# Designing a minibinder against an Actinocorallia S1 motif protein

An exposed β-strand offers backbone hydrogen bonds that water can also satisfy, so a binder has to pair with it in register while suiting the oily and charged side chains alongside. This S1 motif domain-containing protein from Actinocorallia posed that problem at two strands.

Target sequence: MQRFEVESLALLPGQRVQAKVLSHEPWGLMTSIEGYEHLGSSIDLFQQGAPPPSHEQWPELYPVGSAIDAVVMRISREHAPAWVRLSIRPEELQAFRVMCDFCLKSTILSPGGDGLVLDIRSNDGAGATTVIAHRECLVERVSPGSVGQQARIRKVGRP

Starting binder, 63 residues: LAEHRSETYLIYDADGNVYEMIVDYYEIDGEPNIPAVTVFVDNIEDLEEVIKLVASALRLLAQ

Predicted structure:
């Protein structure tokens, strides 16, 4: 079985994977993804709102050779090998693989991703729906030629 | 540093209806990003029109 068949079975943004720790780097972890060992991958431990654990703690928390639950954030295919950016942040581990409601291709919903979550709620609180979209796909769904369809917008002042 | 802020807007359609829209901005490396938008409506049955209105409003914010 060739690695191309494994890759065509779709490693996707938002997918949960087992990441084997290969080394500790000053910025995080170099990893190998179980089932996708032909891809490069890494976890940037400084890519979040809080400082990572001290480097002194990393051998205990992220032992080399151990496997960590991670989520695929981004896949870069500009160079060989393709490079996978992983996250172990609790918020992102709770993220599911989500598809754009317009093009049916995957999105990255973390800050800095290509996705947007549009949450539409009723004023009475009885109903809610969620639209997942690439920001670009959302823009393409608006018809600019509709006369009188332009929104008017006013910013609400803060206390 | 990545910085997050929320801004609240009132958006108006062509009929003069008013909707509250909350936009979450997230700045990474000096590049602003909008990962989330919340809009409040009276009736969610007209979803396509609400989506169009929101997309139009987001275009105005990008100007």
């Amino acid at each position: 079985m060739q690695r191309f068949e494994v890759e065509s079975l779709a490693l996707l943004p938002g997918q949960r994977v087992q990441a084997k720790v290969l080394s500790h780097e000053p910025w995080g972890l170099m990893t190998s993804i179980e089932g996708y060992e032909h891809l490069g991958s890494s976890i940037d431990l400084f890519q979040q709102g809080a400082p990572p654990p001290s480097h002194e703690q990393w051998p205990e928390l992220y032992p080399v050779g151990s496997a960590i639950d991670a989520v695929v954030m981004r896949i870069s295919r500009e160079h060989a090998p393709a490079w996978v950016r992983l996250s172990i942040r609790p918020e992102e581990l709770q993220a599911f693989r989500v598809m754009c409601d317009f093009c049916l291709k995957s999105t990255i919903l973390s800050p800095g991703g290509d996705g947007l979550v549009l949450d539409i709620r009723s004023n009475d609180g009885a109903g809610a729906t969620t639209v997942i979209a690439h920001r670009e796909c959302l823009v393409e769904r608006v018809s600019p030629g509709s006369v009188g369809q332009q929104a008017r917008i006013r910013k609400v002042g803060r206390p | 540093l990545a910085e997050h802020r929320s801004e609240t807007y009132l958006i108006y359609d062509a009929d003069g209806n008013v909707y509250e829209m909350i936009v979450d901005y997230y700045e990474i490396d000096g590049e602003p990003n909008i990962p989330a938008v919340t809009v409040f409506v009276d009736n969610i049955e007209d979803l396509e029109e609400v989506i169009k209105l929101v997309a139009s409003a987001l275009r105005l914010l990008a100007q």

The binder's first strand paired with target residues 152–156 and its third with 117–121, while its helix covered nonpolar residues nearby. All structures and binding outcomes here came from computer prediction, with none measured in the lab. Each variant was made from, and compared with, the best design so far, called the parent.

## 1. Pro35 to Asn, Val39 to Ile, Phe40 to Tyr

All three changes lay in the binder's third strand. Pro35 paired with the backbone of target Val117, Val39 paired with Asp119 and Arg121 while touching Ile120, and Phe40 rested on Arg121. Together, the changes were predicted to favor binding, and this variant became the parent.

The new residues kept those contacts. Elsewhere, binder Asn33 reached target Gly112 and binder Arg59 bonded to the Val142 backbone, while contacts with Ala151 loosened. Removing proline may have eased the strand's geometry, but no change could be credited alone.

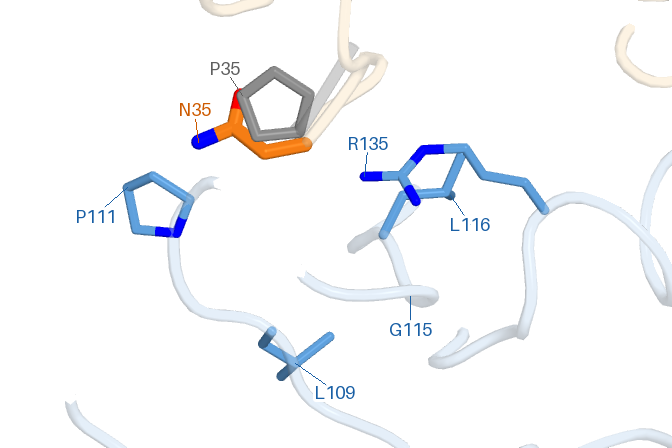
Pro35 to Asn near target Leu109, Leu116 and Arg135, with the old side chain gray, the new one orange and target residues blue. In every panel, a dashed line is a polar contact in that particular model; the description keeps to bonds found in a majority of the models.

## 2. Ile39 to Val, Lys52 to Asn

Ile39 lay against target Ile120, and Lys52, in the helix, grazed Arg141 and Val142. In the model, the pair left affinity about unchanged, so the parent stayed.

Val39 preserved the strand pairing and the Ile120 contact, and Asn52 remained peripheral. Either β-branched hydrophobic residue apparently suited position 39.

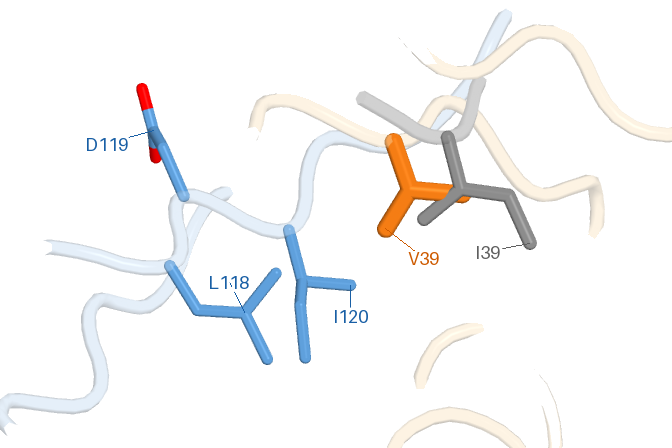
Ile39 to Val beside target Leu118, Asp119 and Ile120.

## 3. Ile39 to Gln, Leu53 to Val

Ile39 combined strand pairing with nonpolar contact to target Ile120, whereas Leu53 only brushed Ala151. This variant's predicted affinity was lower than the parent's, and it was dropped.

Gln39 kept the backbone bonds but lost Ile120, and Val53 just reached Val147. A polar amide was probably a poor partner for isoleucine, although the helix change may have contributed.

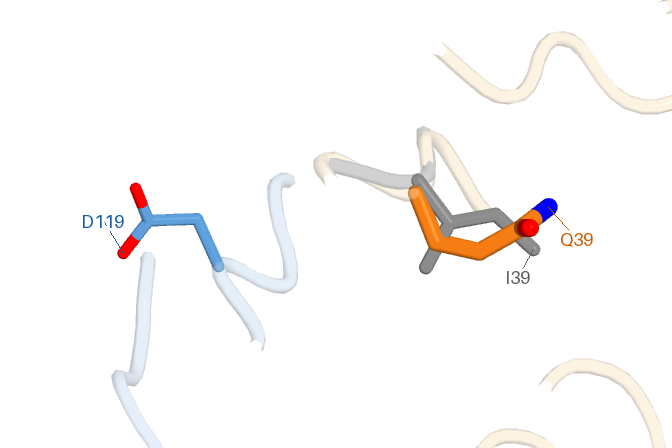
Ile39 to Gln near target Asp119, with the parent laid onto the new pose.

## 4. Glu7 to Asn, Ile39 to His, Leu47 to Met

Glu7 formed a salt bridge with target Lys155, while Ile39 and Leu47 both touched Ile120. Under these changes, computed affinity fell sharply, and the parent was kept.

No reliable pose emerged. Removing the charge and disturbing two partners of Ile120 were both plausible causes.

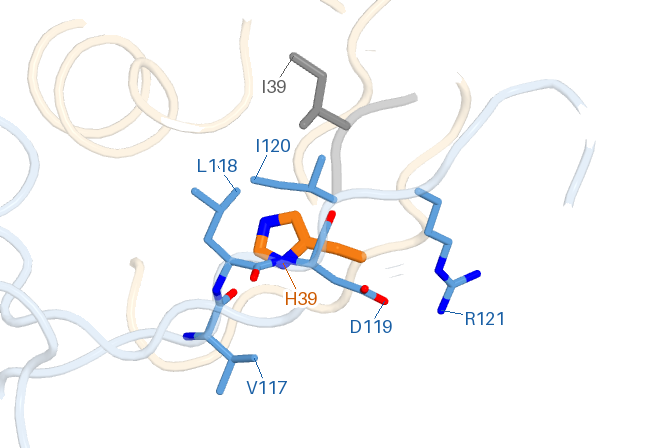
Ile39 to His near target Asp119, Ile120 and Arg121, with the variant laid onto the parent's pose.

## 5. Ala36 to Pro, Tyr40 to Pro

Ala36 had faint contact with target Leu116 and Val117, and Tyr40 lay on Arg121. The model estimated that the two prolines greatly diminished binding, and neither was retained.

The binder could not be placed with confidence. Proline lacks a backbone NH and restricts the chain, so two of them probably distorted the pairing strand.

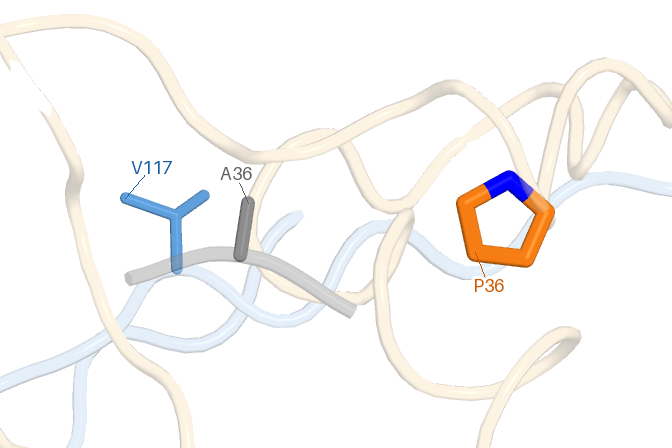
Ala36 to Pro near target Val117, with the variant laid onto the parent's pose.

## 6. Leu10 to Lys, Asn33 to Tyr, Arg59 to Lys

Leu10 paired with target Arg154 and touched Val156. Asn33 hydrogen-bonded to the backbone of Gly112 and Gly113, and Arg59 contacted Val139, Val142 and Pro144. According to the prediction, this variant bound worse than the parent, which stayed.

Lys10 kept its contacts and Lys59 lost only Pro144, while Tyr33 touched Gly112 without either hydrogen bond. A small amide may have fitted that glycine loop better, though the changes were not separated.

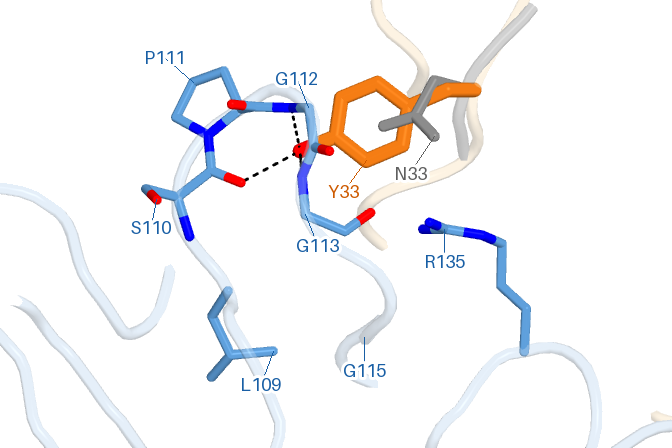
Asn33 to Tyr near target Pro111, Gly112 and Gly113, with the parent laid onto the new pose.

## 7. Val37 to Gly, Tyr40 to Val, Val41 to Ser

Val37 paired with target Val117 and Asp119 and covered Leu118. Tyr40 touched Arg121, and Val41 paired with Arg121 and Asn123. The combination strongly disfavored binding in the model and was discarded.

Its pose was too uncertain to interpret. Glycine and serine support β-structure less well than valine, so the strand may have lost its shape as well as nonpolar surface.

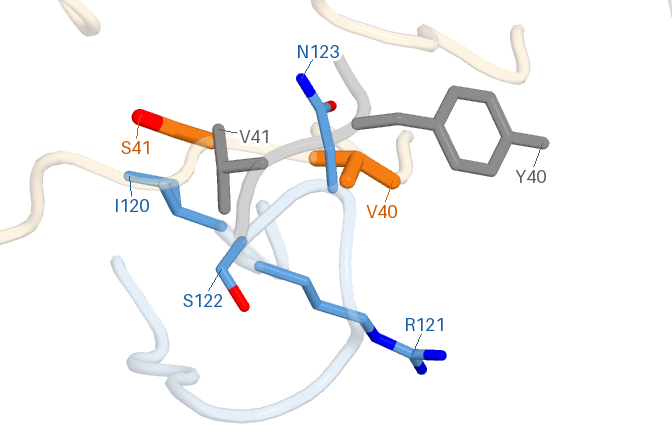
Val41 to Ser and Tyr40 to Val near target Ile120, Arg121 and Asn123.

## 8. Glu7 to Asp, Asp13 to Glu

Glu7 made the salt bridge to target Lys155, and Asp13 had no consistent partner. These swaps kept predicted affinity about the same and were not adopted.

Asp7 still formed the bridge, and Glu13 stayed clear of the target. The flexible lysine could presumably reach an acid of either length.

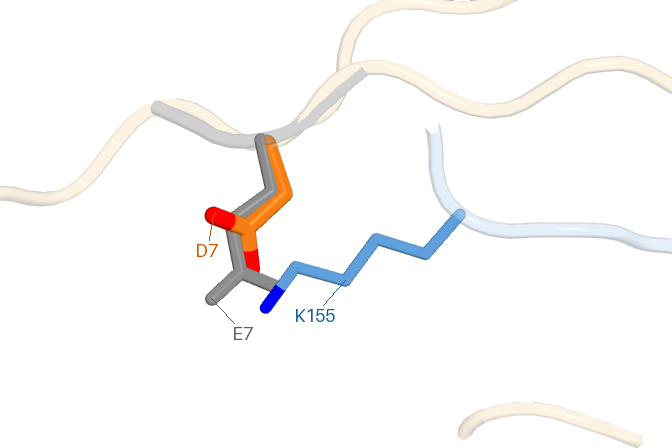
Glu7 to Asp beside target Lys155, with the parent laid onto the new pose.

## 9. Lys52 to Val, Leu58 to Val

In the helix, Lys52 skimmed target Arg141 and Val142, and Leu58 leaned on Leu138. The variant's modelled affinity appeared similar to the parent's, so the parent remained.

Val58 still reached Leu138, and Val52 made little contact. Having accepted both asparagine and valine, position 52 seemed undemanding.

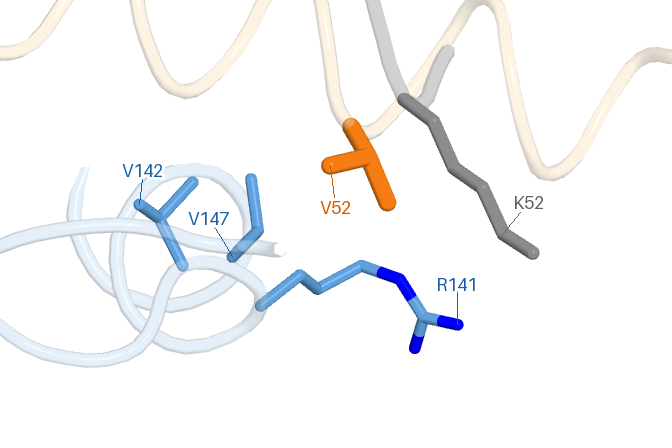
Lys52 to Val near target Arg141, Val142 and Val147.

## 10. Tyr40 to Ala, Leu58 to Ile

Tyr40 lay along target Arg121, and Leu58 met Leu138. With these changes, predicted affinity moved downward, and the variant was set aside.

Both new residues made only glancing contact, and binder Asn33 no longer sat against Gly112. Thinner packing at two sites may have added up.

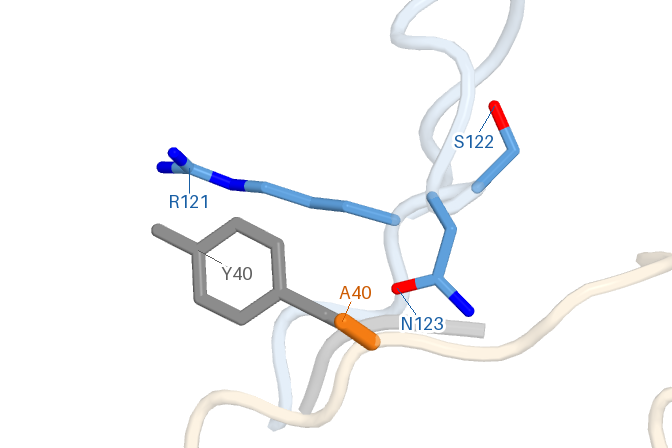
Tyr40 to Ala near target Arg121, Ser122 and Asn123.

## 11. Tyr40 to Ala, Glu48 to Arg

Here the ring that touched target Arg121 was removed along with Glu48, which formed a salt bridge to Arg141. The model estimated little change in binding, and the parent stood.

Ala40 again only grazed the target, and Arg48 found no steady partner. Neither the ring nor this bridge appeared essential. That cast suspicion on Ile58 in variant 10, but since valine was tolerated there, β-branching alone was no explanation.

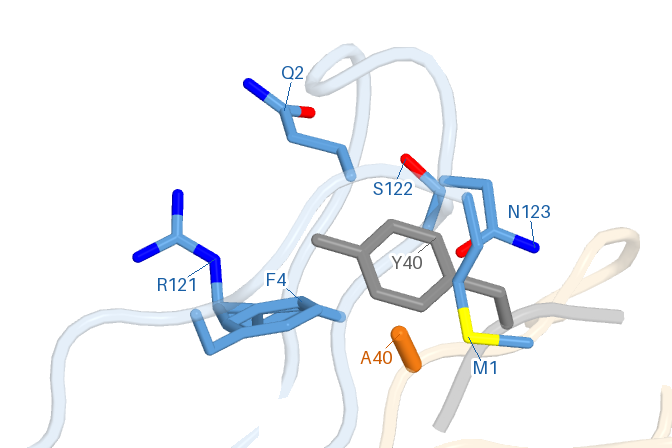
Tyr40 to Ala with target Arg121, Asn123 and the N-terminal Met1, Gln2 and Phe4.

## 12. Val54 to Arg, Ala55 to Val

These helix residues touched target Leu118 and Val142, respectively. The variant was predicted to bind far worse than the parent and was dropped.

It gave no dependable pose. Arginine probably forced a large, charged group into a nonpolar contact, and valine may have added crowding.

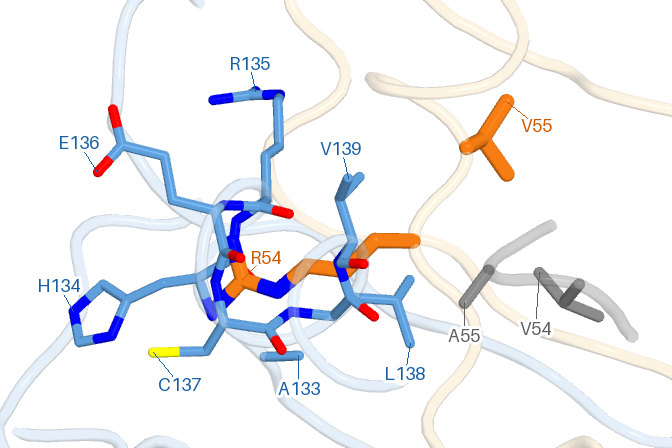
Val54 to Arg and Ala55 to Val near target Arg135, Leu138 and Val139, with the variant laid onto the parent's pose.

## 13. Asn35 to His, Leu60 to Ala

Asn35 paired with target Val117, while Leu60 touched Ala151 and Ile153. The changes had a roughly neutral influence on predicted binding and were not kept.

His35 maintained the pairing, as proline and asparagine had. Ala60 held only Ile153, but binder Ser56 regained a hydrogen bond to the Ala151 backbone, perhaps compensating.

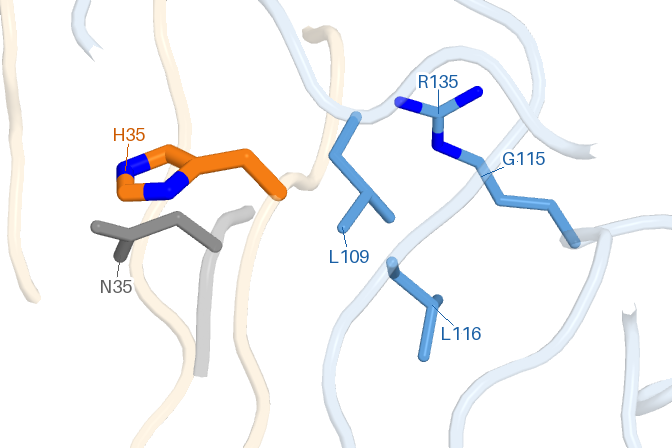
Asn35 to His near target Leu109, Leu116 and Arg135.

## 14. Ala36 to Leu, Val37 to Tyr

Ala36 lightly met target Leu116 and Val117, and Val37 sat on Leu118 within the paired strand. Enlarging both lowered computed affinity steeply, so the parent was retained.

Leu36 now touched Val117, and Tyr37 reached Leu116 and Leu118 with its backbone bonds intact. However, binder Tyr9, Tyr26 and Asn33 lost interactions with Arg154, Pro111 and Gly112, respectively. The added bulk may have shifted the binder at the expense of distant contacts.

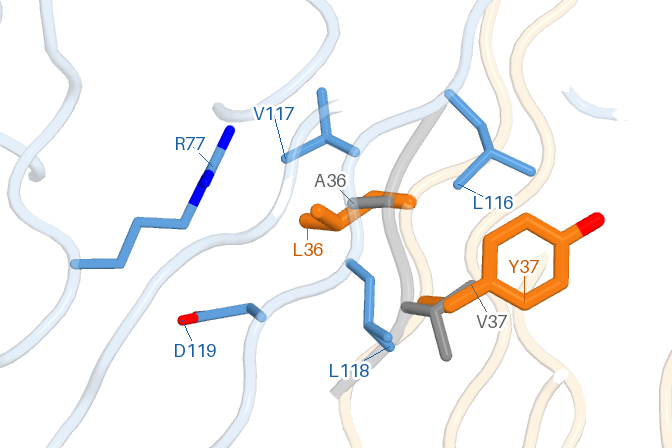
Val37 to Tyr and Ala36 to Leu near target Leu116, Val117 and Leu118, with the parent laid onto the new pose.

## 15. His4 to Lys, Tyr26 to Trp

His4, in the first strand, had no lasting target contact, and Tyr26, in the second, rested on Pro111. This variant's predicted affinity was higher than the parent's, and it became the new parent.

Lys4 lay against target Leu9, Leu12 and Gln15 and hydrogen-bonded to Gln15, Tyr36 and the Ala10 backbone. Trp26 bridged Pro111, Leu12 and Gln15, and binder Asp24 and Asn35 also met Leu12. The long lysine and broad indole seemed to extend the interface onto the target's N-terminal region, though their separate shares were unknown.

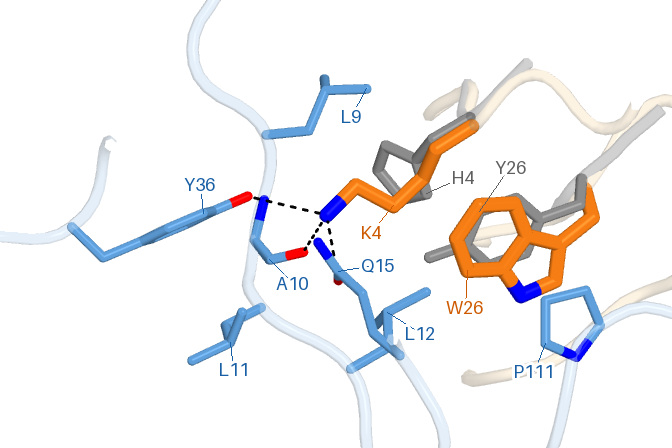
His4 to Lys and Tyr26 to Trp near target Leu9, Leu12, Gln15, Tyr36 and Pro111, with the previous parent laid onto the new pose.

## 16. Ile39 to Val, Lys52 to Asn

This pair was repeated on the new parent, where Ile39 touched target Ile120 and Lys52 grazed Val142. Modelled affinity hardly moved, and the parent stayed.

Val39 kept its backbone bonds but this time lost Ile120, while Asn52 remained marginal. That lost contact therefore seemed dispensable, suggesting that it did not fully explain variant 3.

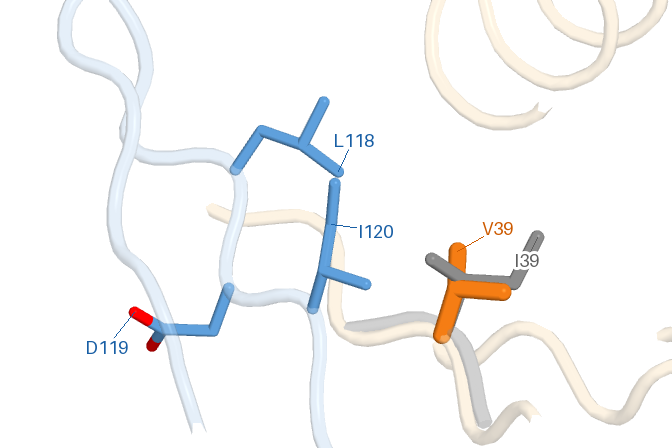
Ile39 to Val alongside target Leu118, Asp119 and Ile120.

## 17. Leu10 to Gln, Trp26 to Gly, Val41 to Asn

Leu10 contacted target Arg154 and Val156, Trp26 spanned Leu12, Gln15 and Pro111, and Val41 paired with Arg121 and Asn123. The model estimated that these changes greatly weakened binding, and they were discarded.

Gln10 kept its contacts, but Gly26 made none consistently and Asn41 lost the pairing with Asn123. Binder Lys4 also lost Leu12 and its bonds to Ala10 and Gln15. The indole may have supported that whole patch, although the other changes could have contributed.

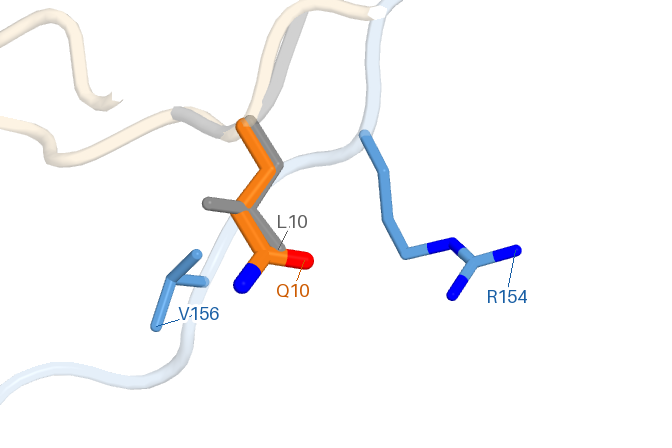
Leu10 to Gln beside target Arg154 and Val156.

## The best design and what the target wants

Variant 15 was the best overall, with a confidently modelled interface and far better predicted binding than the start. It carried Lys4, Trp26, Asn35, Ile39 and Tyr40.

Final sequence: LAEKRSETYLIYDADGNVYEMIVDYWEIDGEPNINAVTIYVDNIEDLEEVIKLVASALRLLAQ

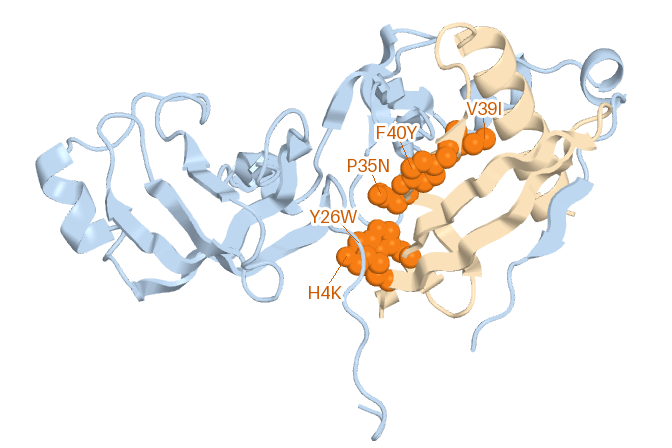
The final complex, with the target pale blue, the binder pale orange and side chains that differ from the start as orange spheres.

The predictions favored keeping both strand pairings, through binder residues 8, 10 and 12 on one side and 35, 37, 39 and 41 on the other. The better designs had a small residue at 36, valine at 37 and 41, and valine or isoleucine at 39. Compact nonpolar residues at 54 and 55 suited target Leu118 and Val142.

Around this core, the model favored an acid at binder position 7 for target Lys155, asparagine at 33 for the glycine loop, and lysine at 4 with tryptophan at 26 for the patch around Leu12. Positions 35, 40, 48, 52 and 60 allowed some latitude.

The predictions argued against prolines at 36 and 40, extra bulk at 36 and 37, glycine at 26 or 37, polar residues at 39 or 41, and arginine at 54. Each was tested alongside other changes, so these warnings applied most firmly to the combinations tried.